# Reshaping a nanobody against YhcF

The target was YhcF, a GntR-family DNA-binding transcriptional regulator from Bacillota, and the starting binder was a 116-residue nanobody. All structures and binding outcomes here were predicted by computer, not measured.

Target sequence: MIVQLNLQCDVPLYLQLRNQIVLQIGEGLAQPGERLPTVRELAAQLGVNAMTVNKAYALLKQEGYLVQDRRAGTAVAKHFPPAADFTAKLERDLSLLTAESGLRGIDEETFLALCRKQYRRFGTGARTAKEGSGCSL

Starting nanobody: QVQLQESGGGLVQAGGSLRLSCAASGNDISNWVVGWYRQAPGKEREFVAGIRNSATKYADSVKGRFTISRDNAKNTVYLQMNSLKPEDTAVYYCAAAEGVLAKPYWGQGTQVTVSS

Here is the predicted structure of the unmutated complex.
Amino acid sequence: MIVQLNLQCDVPLYLQLRNQIVLQIGEGLAQPGERLPTVRELAAQLGVNAMTVNKAYALLKQEGYLVQDRRAGTAVAKHFPPAADFTAKLERDLSLLTAESGLRGIDEETFLALCRKQYRRFGTGARTAKEGSGCSL
Amino acid sequence: QVQLQESGGGLVQAGGSLRLSCAASGNDISNWVVGWYRQAPGKEREFVAGIRNSATKYADSVKGRFTISRDNAKNTVYLQMNSLKPEDTAVYYCAAAEGVLAKPYWGQGTQVTVSS
Repeated sequence: MIVQLNLQCDVPLYLQLRNQIVLQIGEGLAQPGERLPTVRELAAQLGVNAMTVNKAYALLKQEGYLVQDRRAGTAVAKHFPPAADFTAKLERDLSLLTAESGLRGIDEETFLALCRKQYRRFGTGARTAKEGSGCSL
Repeated sequence: QVQLQESGGGLVQAGGSLRLSCAASGNDISNWVVGWYRQAPGKEREFVAGIRNSATKYADSVKGRFTISRDNAKNTVYLQMNSLKPEDTAVYYCAAAEGVLAKPYWGQGTQVTVSS
């Protein structure tokens, strides 16, 4: 189990769980089609309310990262087709990130270098992403 | 039904190196998620590094200094720890699970002590 939740963080636990699952899918630690524990099993394992896990799973299914199989339960999706409005969502999120970055003195070249650093995590083996010890969006 | 045995801990001076081993028995863990965790006295257990197949992940505090690897023929996962600091002093635990959210099997832990 690589997921750790930070109870001292302002980010709600269900969002922390959702974000870590998405990141581990992107990093290749969670594999397409991989079966996940039930809501009850994971809640017991993590020491959190079952509603926290249920909310995270529901959000991940809505976003297309998890699927429900009547026989196998909840699993990682096997395909991630382009979402009709994902690019628009991405542009909105980047608009805020670039504005805040610029206010803090991070210029375009530095911002793009940070972006390239994140993409390298998914293609070259070694990973540097923080897990369970930090606050995540 | 899976048992994990850590080894390779000990006392080392700051700047030194150690290699931890996590040998698995009872089942083949070649496709499993394996992680290293550590717990210092009075602190919560924290993630150090994880591996599955060729995918690896590191805590920020150890990136560039620690390397996780596996030898599937020996059913063993390694943690190479370089440039050790006194704050790396902890009991190091190996954990292995069939998937990222599956219930892990835990080892007994191995003590690492880094003296200044």

Numbering runs sequentially along each chain, without an antibody scheme.

The nanobody's CDR3 loop rested Val100 on target Gln24, Leu29 and Ala30, and Leu101 in a hydrophobic patch beside them. In CDR2, Arg52 and Lys57 formed salt bridges with target Glu34 and Glu27, respectively. The target's N-terminal Met1 and Ile2 lay against binder Val33, Tyr37, Phe47 and Pro104.

Each candidate carried a pair of swaps in the nanobody and was compared with the current lead, initially the starting design.

## 1. Positions 55 and 103

Alanine 55 went to valine and lysine 103 to glutamate. Ala55 had packed on target Gly28 and Leu29, while Lys103, in CDR3, grazed Gln45. The predicted interaction was preserved, and the lead stayed. Val55 kept Leu29 but not Gly28, and Glu103 packed on Gln45. Tolerance of a charge reversal suggested that charge mattered little at 103.

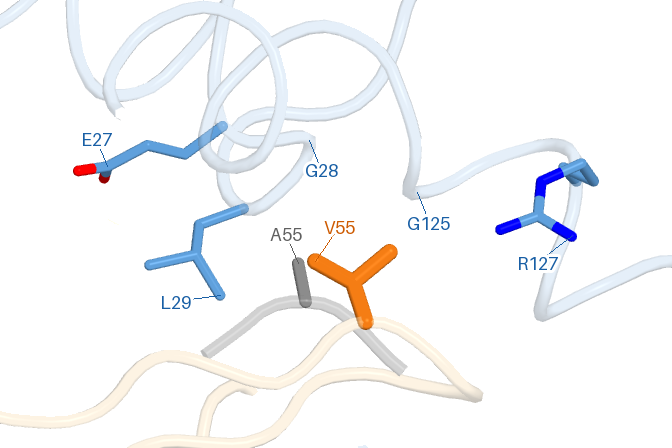
Alanine 55 to valine near target Gly28 and Leu29, with the old side chain gray, the new one orange and target residues blue. These views use one predicted model apiece and draw its polar contacts as dashes; only those that persist from model to model count as bonds in the text.

## 2. Positions 99 and 101

This candidate changed glycine 99 to lysine and leucine 101 to arginine. Gly99 had brushed target Glu34. Leu101 had packed on target Val3, Ile21, Leu36, Pro37 and Leu42, its backbone hydrogen-bonded to Gln45. The complex was predicted to form far less readily, and no reliable pose emerged. Burying a charge among hydrophobic residues is costly, though Lys99 may also have interfered.

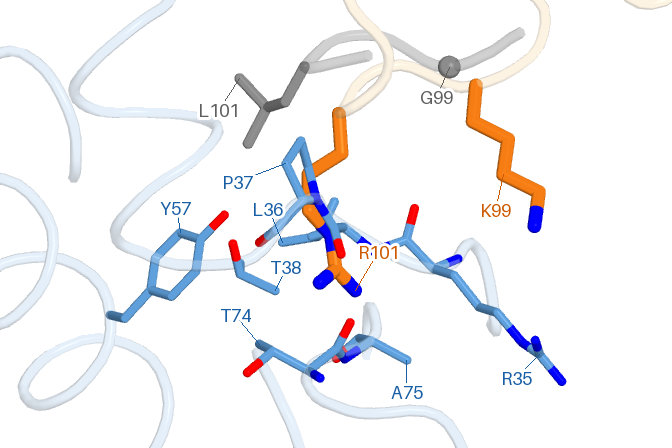
Leucine 101 to arginine and glycine 99 to lysine, overlaid on the lead's pose near target Leu36 and Pro37.

## 3. Positions 58 and 101

Tyrosine 58, a CDR2 residue with no steady target contact, went to valine, and leucine 101, in the hydrophobic patch, to alanine. The computed verdict was much worse, with the nanobody's placement uncertain. Alanine probably left the patch underfilled, but losing Tyr58 could also have unsettled the binder.

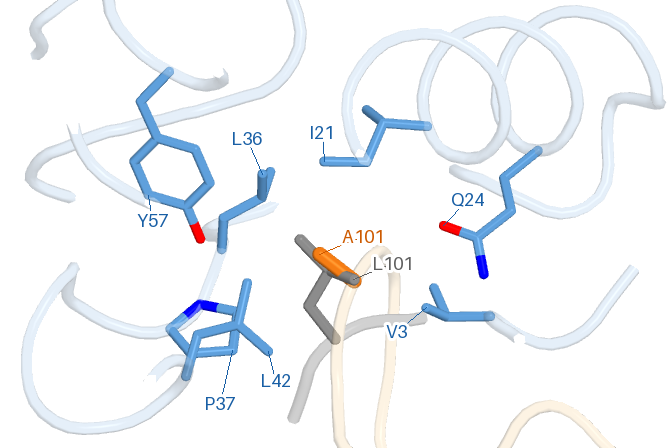
Leucine 101 to alanine, with target Val3, Ile21, Leu36 and Leu42.

## 4. Positions 100 and 103

Valine 100 became isoleucine and lysine 103 became leucine. Besides its packing, Val100 had a backbone hydrogen bond to target Glu34; Lys103 had only skimmed Gln45. Predicted binding was essentially unchanged, so neither swap was kept. Ile100 reproduced valine's contacts and Leu103 packed on Gln45, while binder Val33 lost target Ile2. Isoleucine's extra carbon apparently found nothing new to grip.

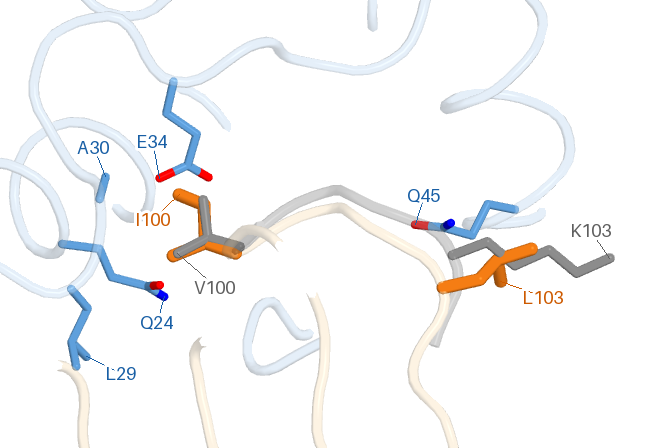
Valine 100 to isoleucine and lysine 103 to leucine, with target Gln24, Leu29, Ala30 and Gln45.

## 5. Positions 99 and 104

Glycine 99, at the edge of target Glu34, was changed to tyrosine, and proline 104, which packed on target Met1, to methionine. The pair was predicted to be highly detrimental, and the model could not place the binder with confidence. Glycine permits unusual backbone angles and proline restricts them, so either swap might have reshaped CDR3.

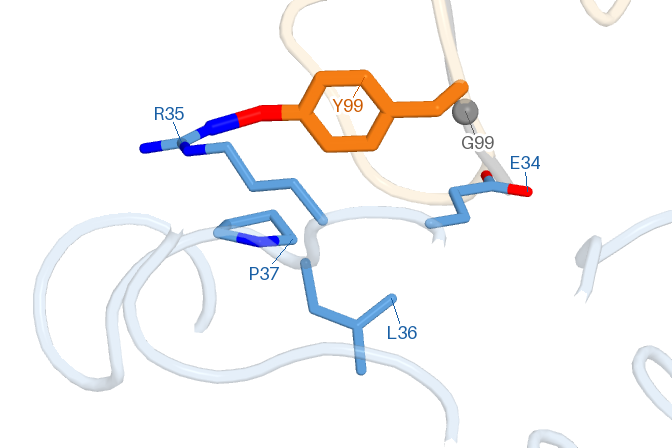
Glycine 99 to tyrosine beside target Glu34, Arg35 and Leu36.

## 6. Positions 101 and 102

Here leucine 101 and alanine 102 each went to isoleucine. Leu101 had occupied the hydrophobic patch, and Ala102 had lightly touched target Met1, Pro37 and Gln45. By prediction, these swaps severely impaired binding, leaving no dependable pose. Isoleucine is as hydrophobic as leucine but branches next to the backbone, which may have crowded the loop at either position.

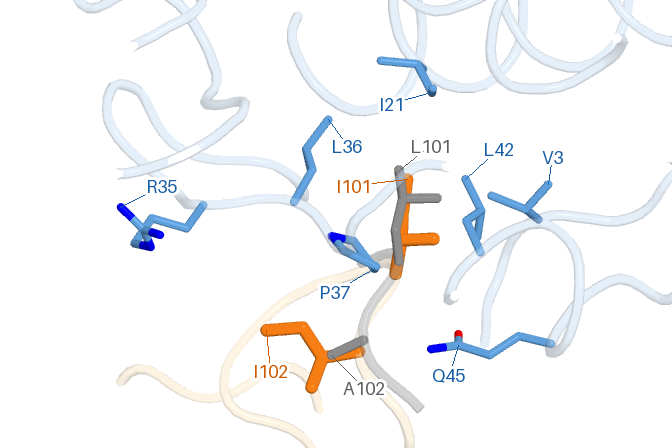
Leucine 101 and alanine 102 to isoleucine, near target Leu36, Pro37 and Gln45.

## 7. Positions 33 and 103

Valine 33 in CDR1, which packed on target Ile2, went to tryptophan, as did lysine 103 at the fringe of target Gln45. In this variant, the modelled interaction was greatly weakened and its geometry unresolved. Position 103 had accepted other side chains, so crowding at 33 seemed plausible, although neither tryptophan was tried alone.

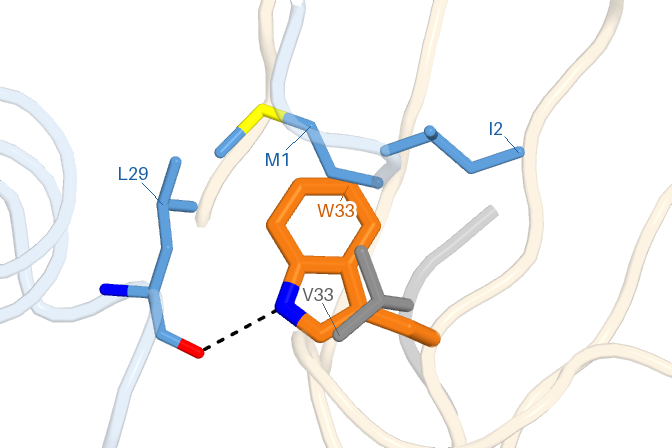
Valine 33 to tryptophan, with target Met1, Ile2 and Leu29.

## 8. Positions 55 and 102

The swaps were alanine 55 to glycine and alanine 102 to glycine. The first alanine had rested on target Gly28 and Leu29, and the second had grazed Met1, Pro37 and Gln45. The complex was expected to form much less readily, and no convincing arrangement appeared. Removing the methyl groups may have both reduced packing and loosened the loops.

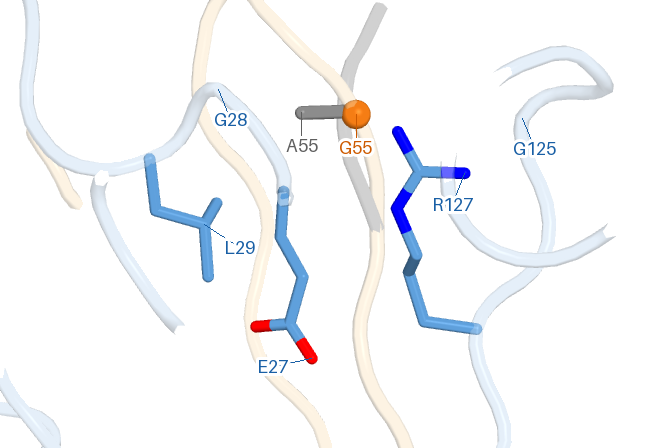
Alanine 55 to glycine, superimposed on the lead's pose near target Gly28 and Leu29.

## 9. Positions 35 and 54

Glycine 35 in CDR1 went to tryptophan and serine 54 in CDR2 to arginine. Neither original residue had steadily contacted the target. The prediction came out better, and this candidate became the current lead.

Trp35 packed on target Met1 and Ile2, whereas Arg54 made no lasting contact. Ile2 traded binder Val33 and Phe47 for packing against Tyr37, Pro104 and Trp106, and Tyr37 lost its hydrogen bond to the Met1 backbone. The large ring plausibly gave the target's hydrophobic N-terminus a better seat, though its effect was not separated from that of Arg54.

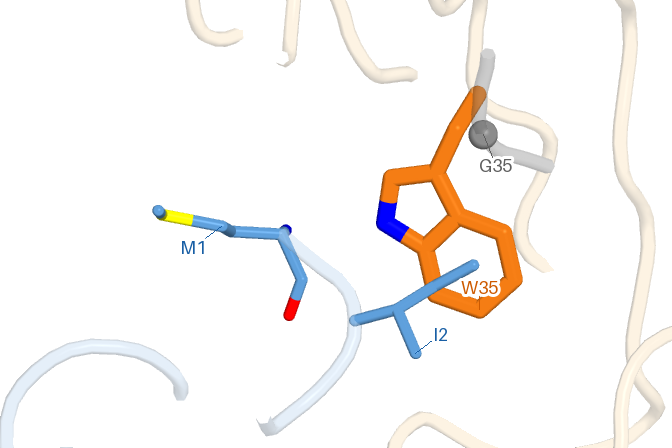
Glycine 35 to tryptophan beside target Met1 and Ile2.

## 10. Positions 55 and 57

Alanine 55 was changed to valine and lysine 57 to leucine. In the current lead, Ala55 packed on target Gly28, while Lys57 packed on Glu27 and Leu29 and formed the Glu27 salt bridge. Predicted binding increased, and both swaps were carried forward.

Val55 touched target Gly28 and Leu29, Leu57 packed on Glu27, and binder Val33 gained Leu29. Hydrophobic packing here may have been worth more than the lost salt bridge. Val55 had brought no gain in candidate 1, but its partner swap and background differed, so credit remained shared.

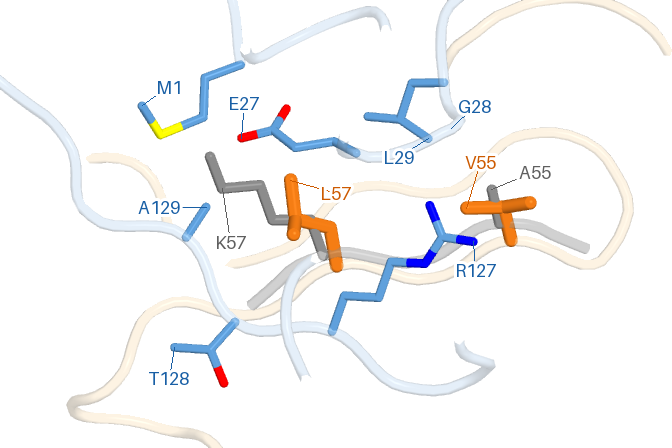
Lysine 57 to leucine and alanine 55 to valine, near target Glu27, Gly28 and Leu29.

## 11. Positions 52 and 100

Arginine 52 became leucine and valine 100 became lysine. Arg52 had packed on target Leu29 and Gln31, hydrogen-bonded to the Leu29 backbone and paired with Glu34. Val100 had packed on target Gln24, Leu29 and Ala30, with backbone hydrogen bonds to Gln24 and Glu34. The combination was predicted to be very damaging, and it yielded no trustworthy pose. Leucine cannot supply arginine's polar bonds, and lysine probably suited valine's nonpolar seat poorly.

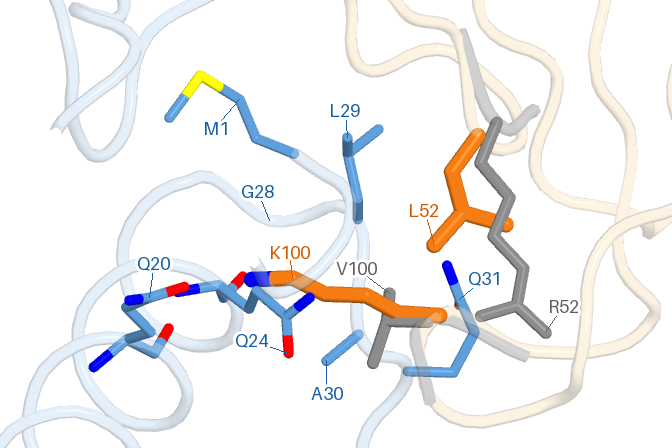
Valine 100 to lysine and arginine 52 to leucine, laid onto the lead's pose near target Gln24, Leu29 and Gln31.

## 12. Positions 35 and 51

Tryptophan 35, packed on target Met1 and Ile2, went to valine, and isoleucine 51, which skimmed target Leu29 from CDR2, to tyrosine. In the model, this sharply impaired binding. Val35 made no steady contact, Tyr51 still only skimmed Leu29, and binder Tyr37 lost its hydrogen bond to the Ile2 backbone. Valine was probably too short to support the N-terminus, though Tyr51 may have contributed.

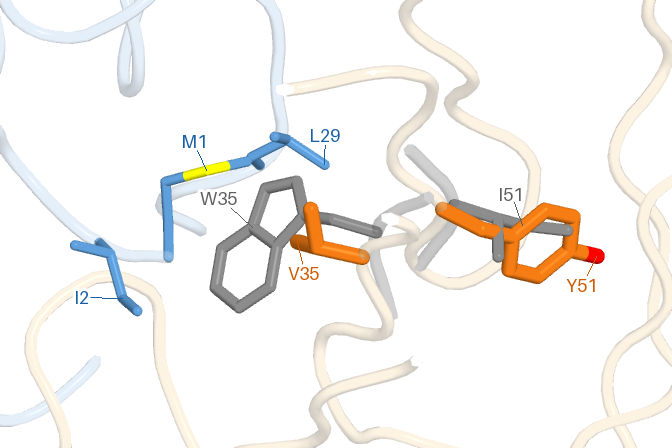
Tryptophan 35 to valine and isoleucine 51 to tyrosine, with target Met1, Ile2 and Leu29.

## 13. Positions 33 and 101

This candidate took valine 33 to threonine and leucine 101 to glutamine. Val33 had packed on target Leu29, and Leu101 on Ile21, Leu36, Pro37 and Leu42. The predicted interaction was much weaker, with no settled binding mode. Both swaps roughly kept size but added polar groups, which likely had few partners on these nonpolar surfaces.

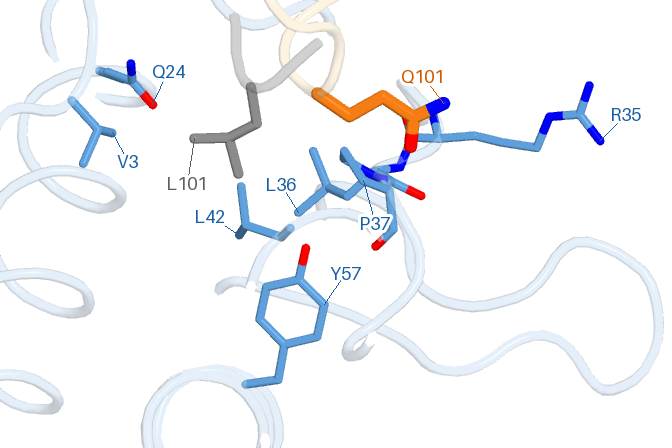
Leucine 101 to glutamine, overlaid on the lead's pose near target Leu36, Pro37 and Leu42.

## 14. Positions 52 and 58

Arginine 52, the partner of target Leu29, Gln31 and Glu34, went to asparagine, and tyrosine 58, without steady contact, to phenylalanine. The modelled complex formed far less readily.

Asn52 hydrogen-bonded to the target's Gly28 and Leu29 backbone and packed on Leu29, but lost Gln31 and the salt bridge. Phe58 stayed uninvolved. The pose shifted: binder Leu101 and Ala102 engaged target Met1, while Trp35 and Phe47 released it and Tyr37 lost its bond to Ile2. Arginine's reach and charge may have helped hold the original orientation.

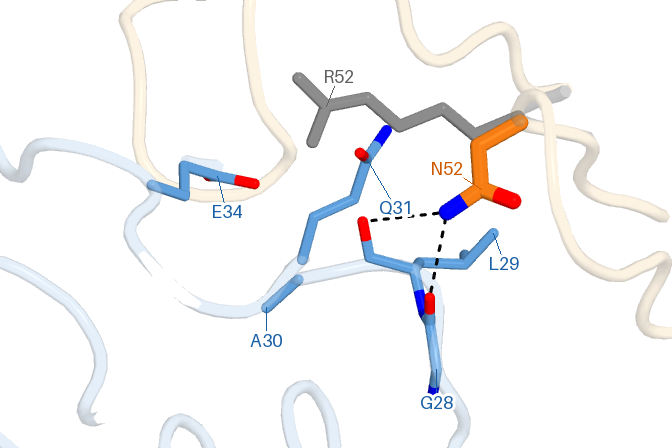
Arginine 52 to asparagine, with target Gly28, Leu29, Gln31 and Glu34.

## 15. Positions 33 and 100

Valine 33 was swapped to methionine and valine 100 to asparagine. Both valines had touched target Leu29, and Val100 also Gln24 and Ala30. The computed result was far worse, and the docking remained uncertain. A longer chain at 33 or a polar one at 100 could have spoiled the fit around Leu29.

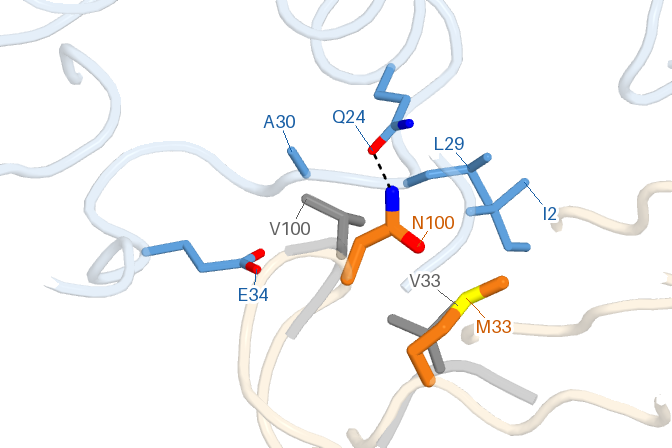
Valine 100 to asparagine and valine 33 to methionine, near target Gln24, Leu29 and Ala30.

## 16. Positions 35 and 55

Tryptophan 35 went to phenylalanine and valine 55 to leucine. Trp35 had packed on target Met1 and Ile2, and Val55 on Gly28 and Leu29. Predicted binding fell steeply. Yet both replacements kept those contacts, and Phe35 added Leu29; only binder Leu57's packing on target Glu27 disappeared. The contacts did not explain so large a drop.

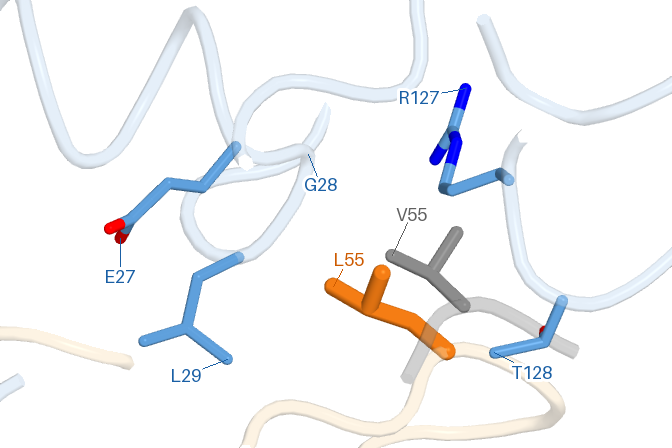
Valine 55 to leucine near target Glu27, Gly28 and Leu29.

## 17. Positions 95 and 101

Alanine 95 became valine and leucine 101 became phenylalanine. Ala95, at the base of CDR3, had just reached target Ile2. Leu101 had packed on target Ile21, Leu36, Pro37 and Leu42, its backbone bonded to Gln45. The pair was predicted to be beneficial, and this candidate became the current lead.

Val95 packed on target Ile2. Phe101 kept Ile21 and Leu36 but exchanged leucine's other partners for Met1, Gln24, Ile25 and Val76. The backbones of Phe101 and Ala102 hydrogen-bonded to that of target Met1, which also gained binder Pro104 while leaving Trp35 and Phe47. Binder Tyr37 lost its bond to Ile2. The flat ring probably fitted between the target's helix and strand more fully than leucine, although Val95 may have shared the credit.

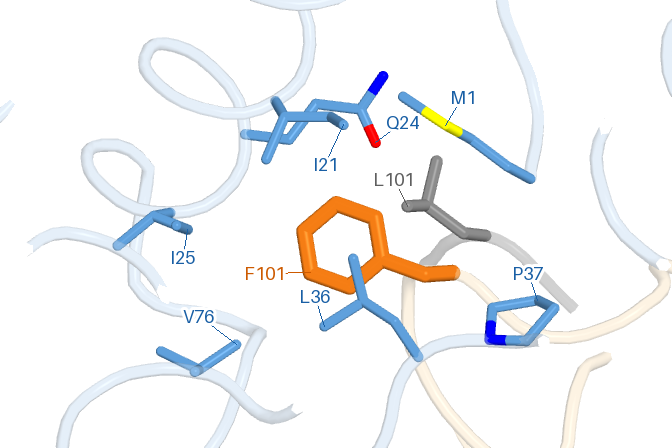
Leucine 101 to phenylalanine among target Met1, Ile21, Ile25, Leu36 and Val76.

## The resulting design

Candidate 17 was the best overall, with a confidently modelled interface and far better predicted binding than the start. It carried Trp35, Arg54, Val55, Leu57, Val95 and Phe101. In its model, Leu57 also packed on target Leu29 and Arg127, and Tyr58 made a backbone hydrogen bond with Arg127.

Final nanobody: QVQLQESGGGLVQAGGSLRLSCAASGNDISNWVVWWYRQAPGKEREFVAGIRNRVTLYADSVKGRFTISRDNAKNTVYLQMNSLKPEDTAVYYCVAAEGVFAKPYWGQGTQVTVSS

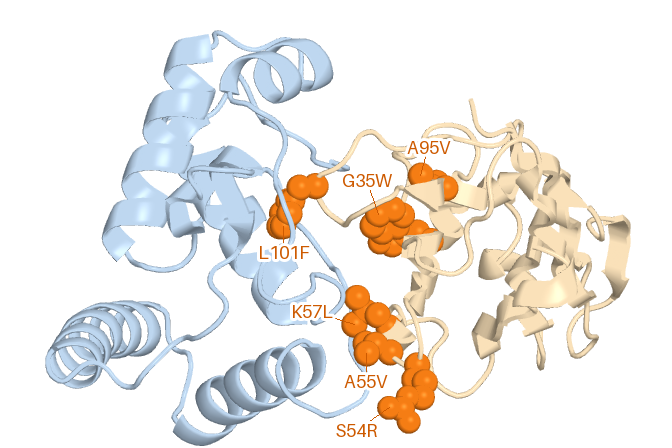
The final complex, with the target pale blue, the binder pale orange and side chains that differ from the start as orange spheres.

## What YhcF wanted from a binder

Because swaps came in pairs, these preferences are inferences. The predictions favored a large hydrophobic side chain at binder position 101, ideally phenylalanine, against target Ile21, Ile25, Leu36 and Val76. They also favored a nonpolar cradle for target Ile2, built from Trp35, Tyr37, Val95, Pro104 and Trp106, with the CDR3 backbone holding Met1.

Around target Leu29, the models preferred compact hydrophobic residues: valine at binder positions 33 and 55, valine or isoleucine at 100, and leucine at 57. Binder Arg52's salt bridge to target Glu34 appeared worth keeping, whereas the bridge to Glu27 was dispensable. Position 103 tolerated lysine, glutamate or leucine.

The predictions argued against polar or charged residues at 100 and 101, alanine or isoleucine at 101, and shrinking Trp35. Every candidate that replaced Val33, Arg52, Gly99 or Ala102 also fared poorly, so the models favored leaving those binder residues in place.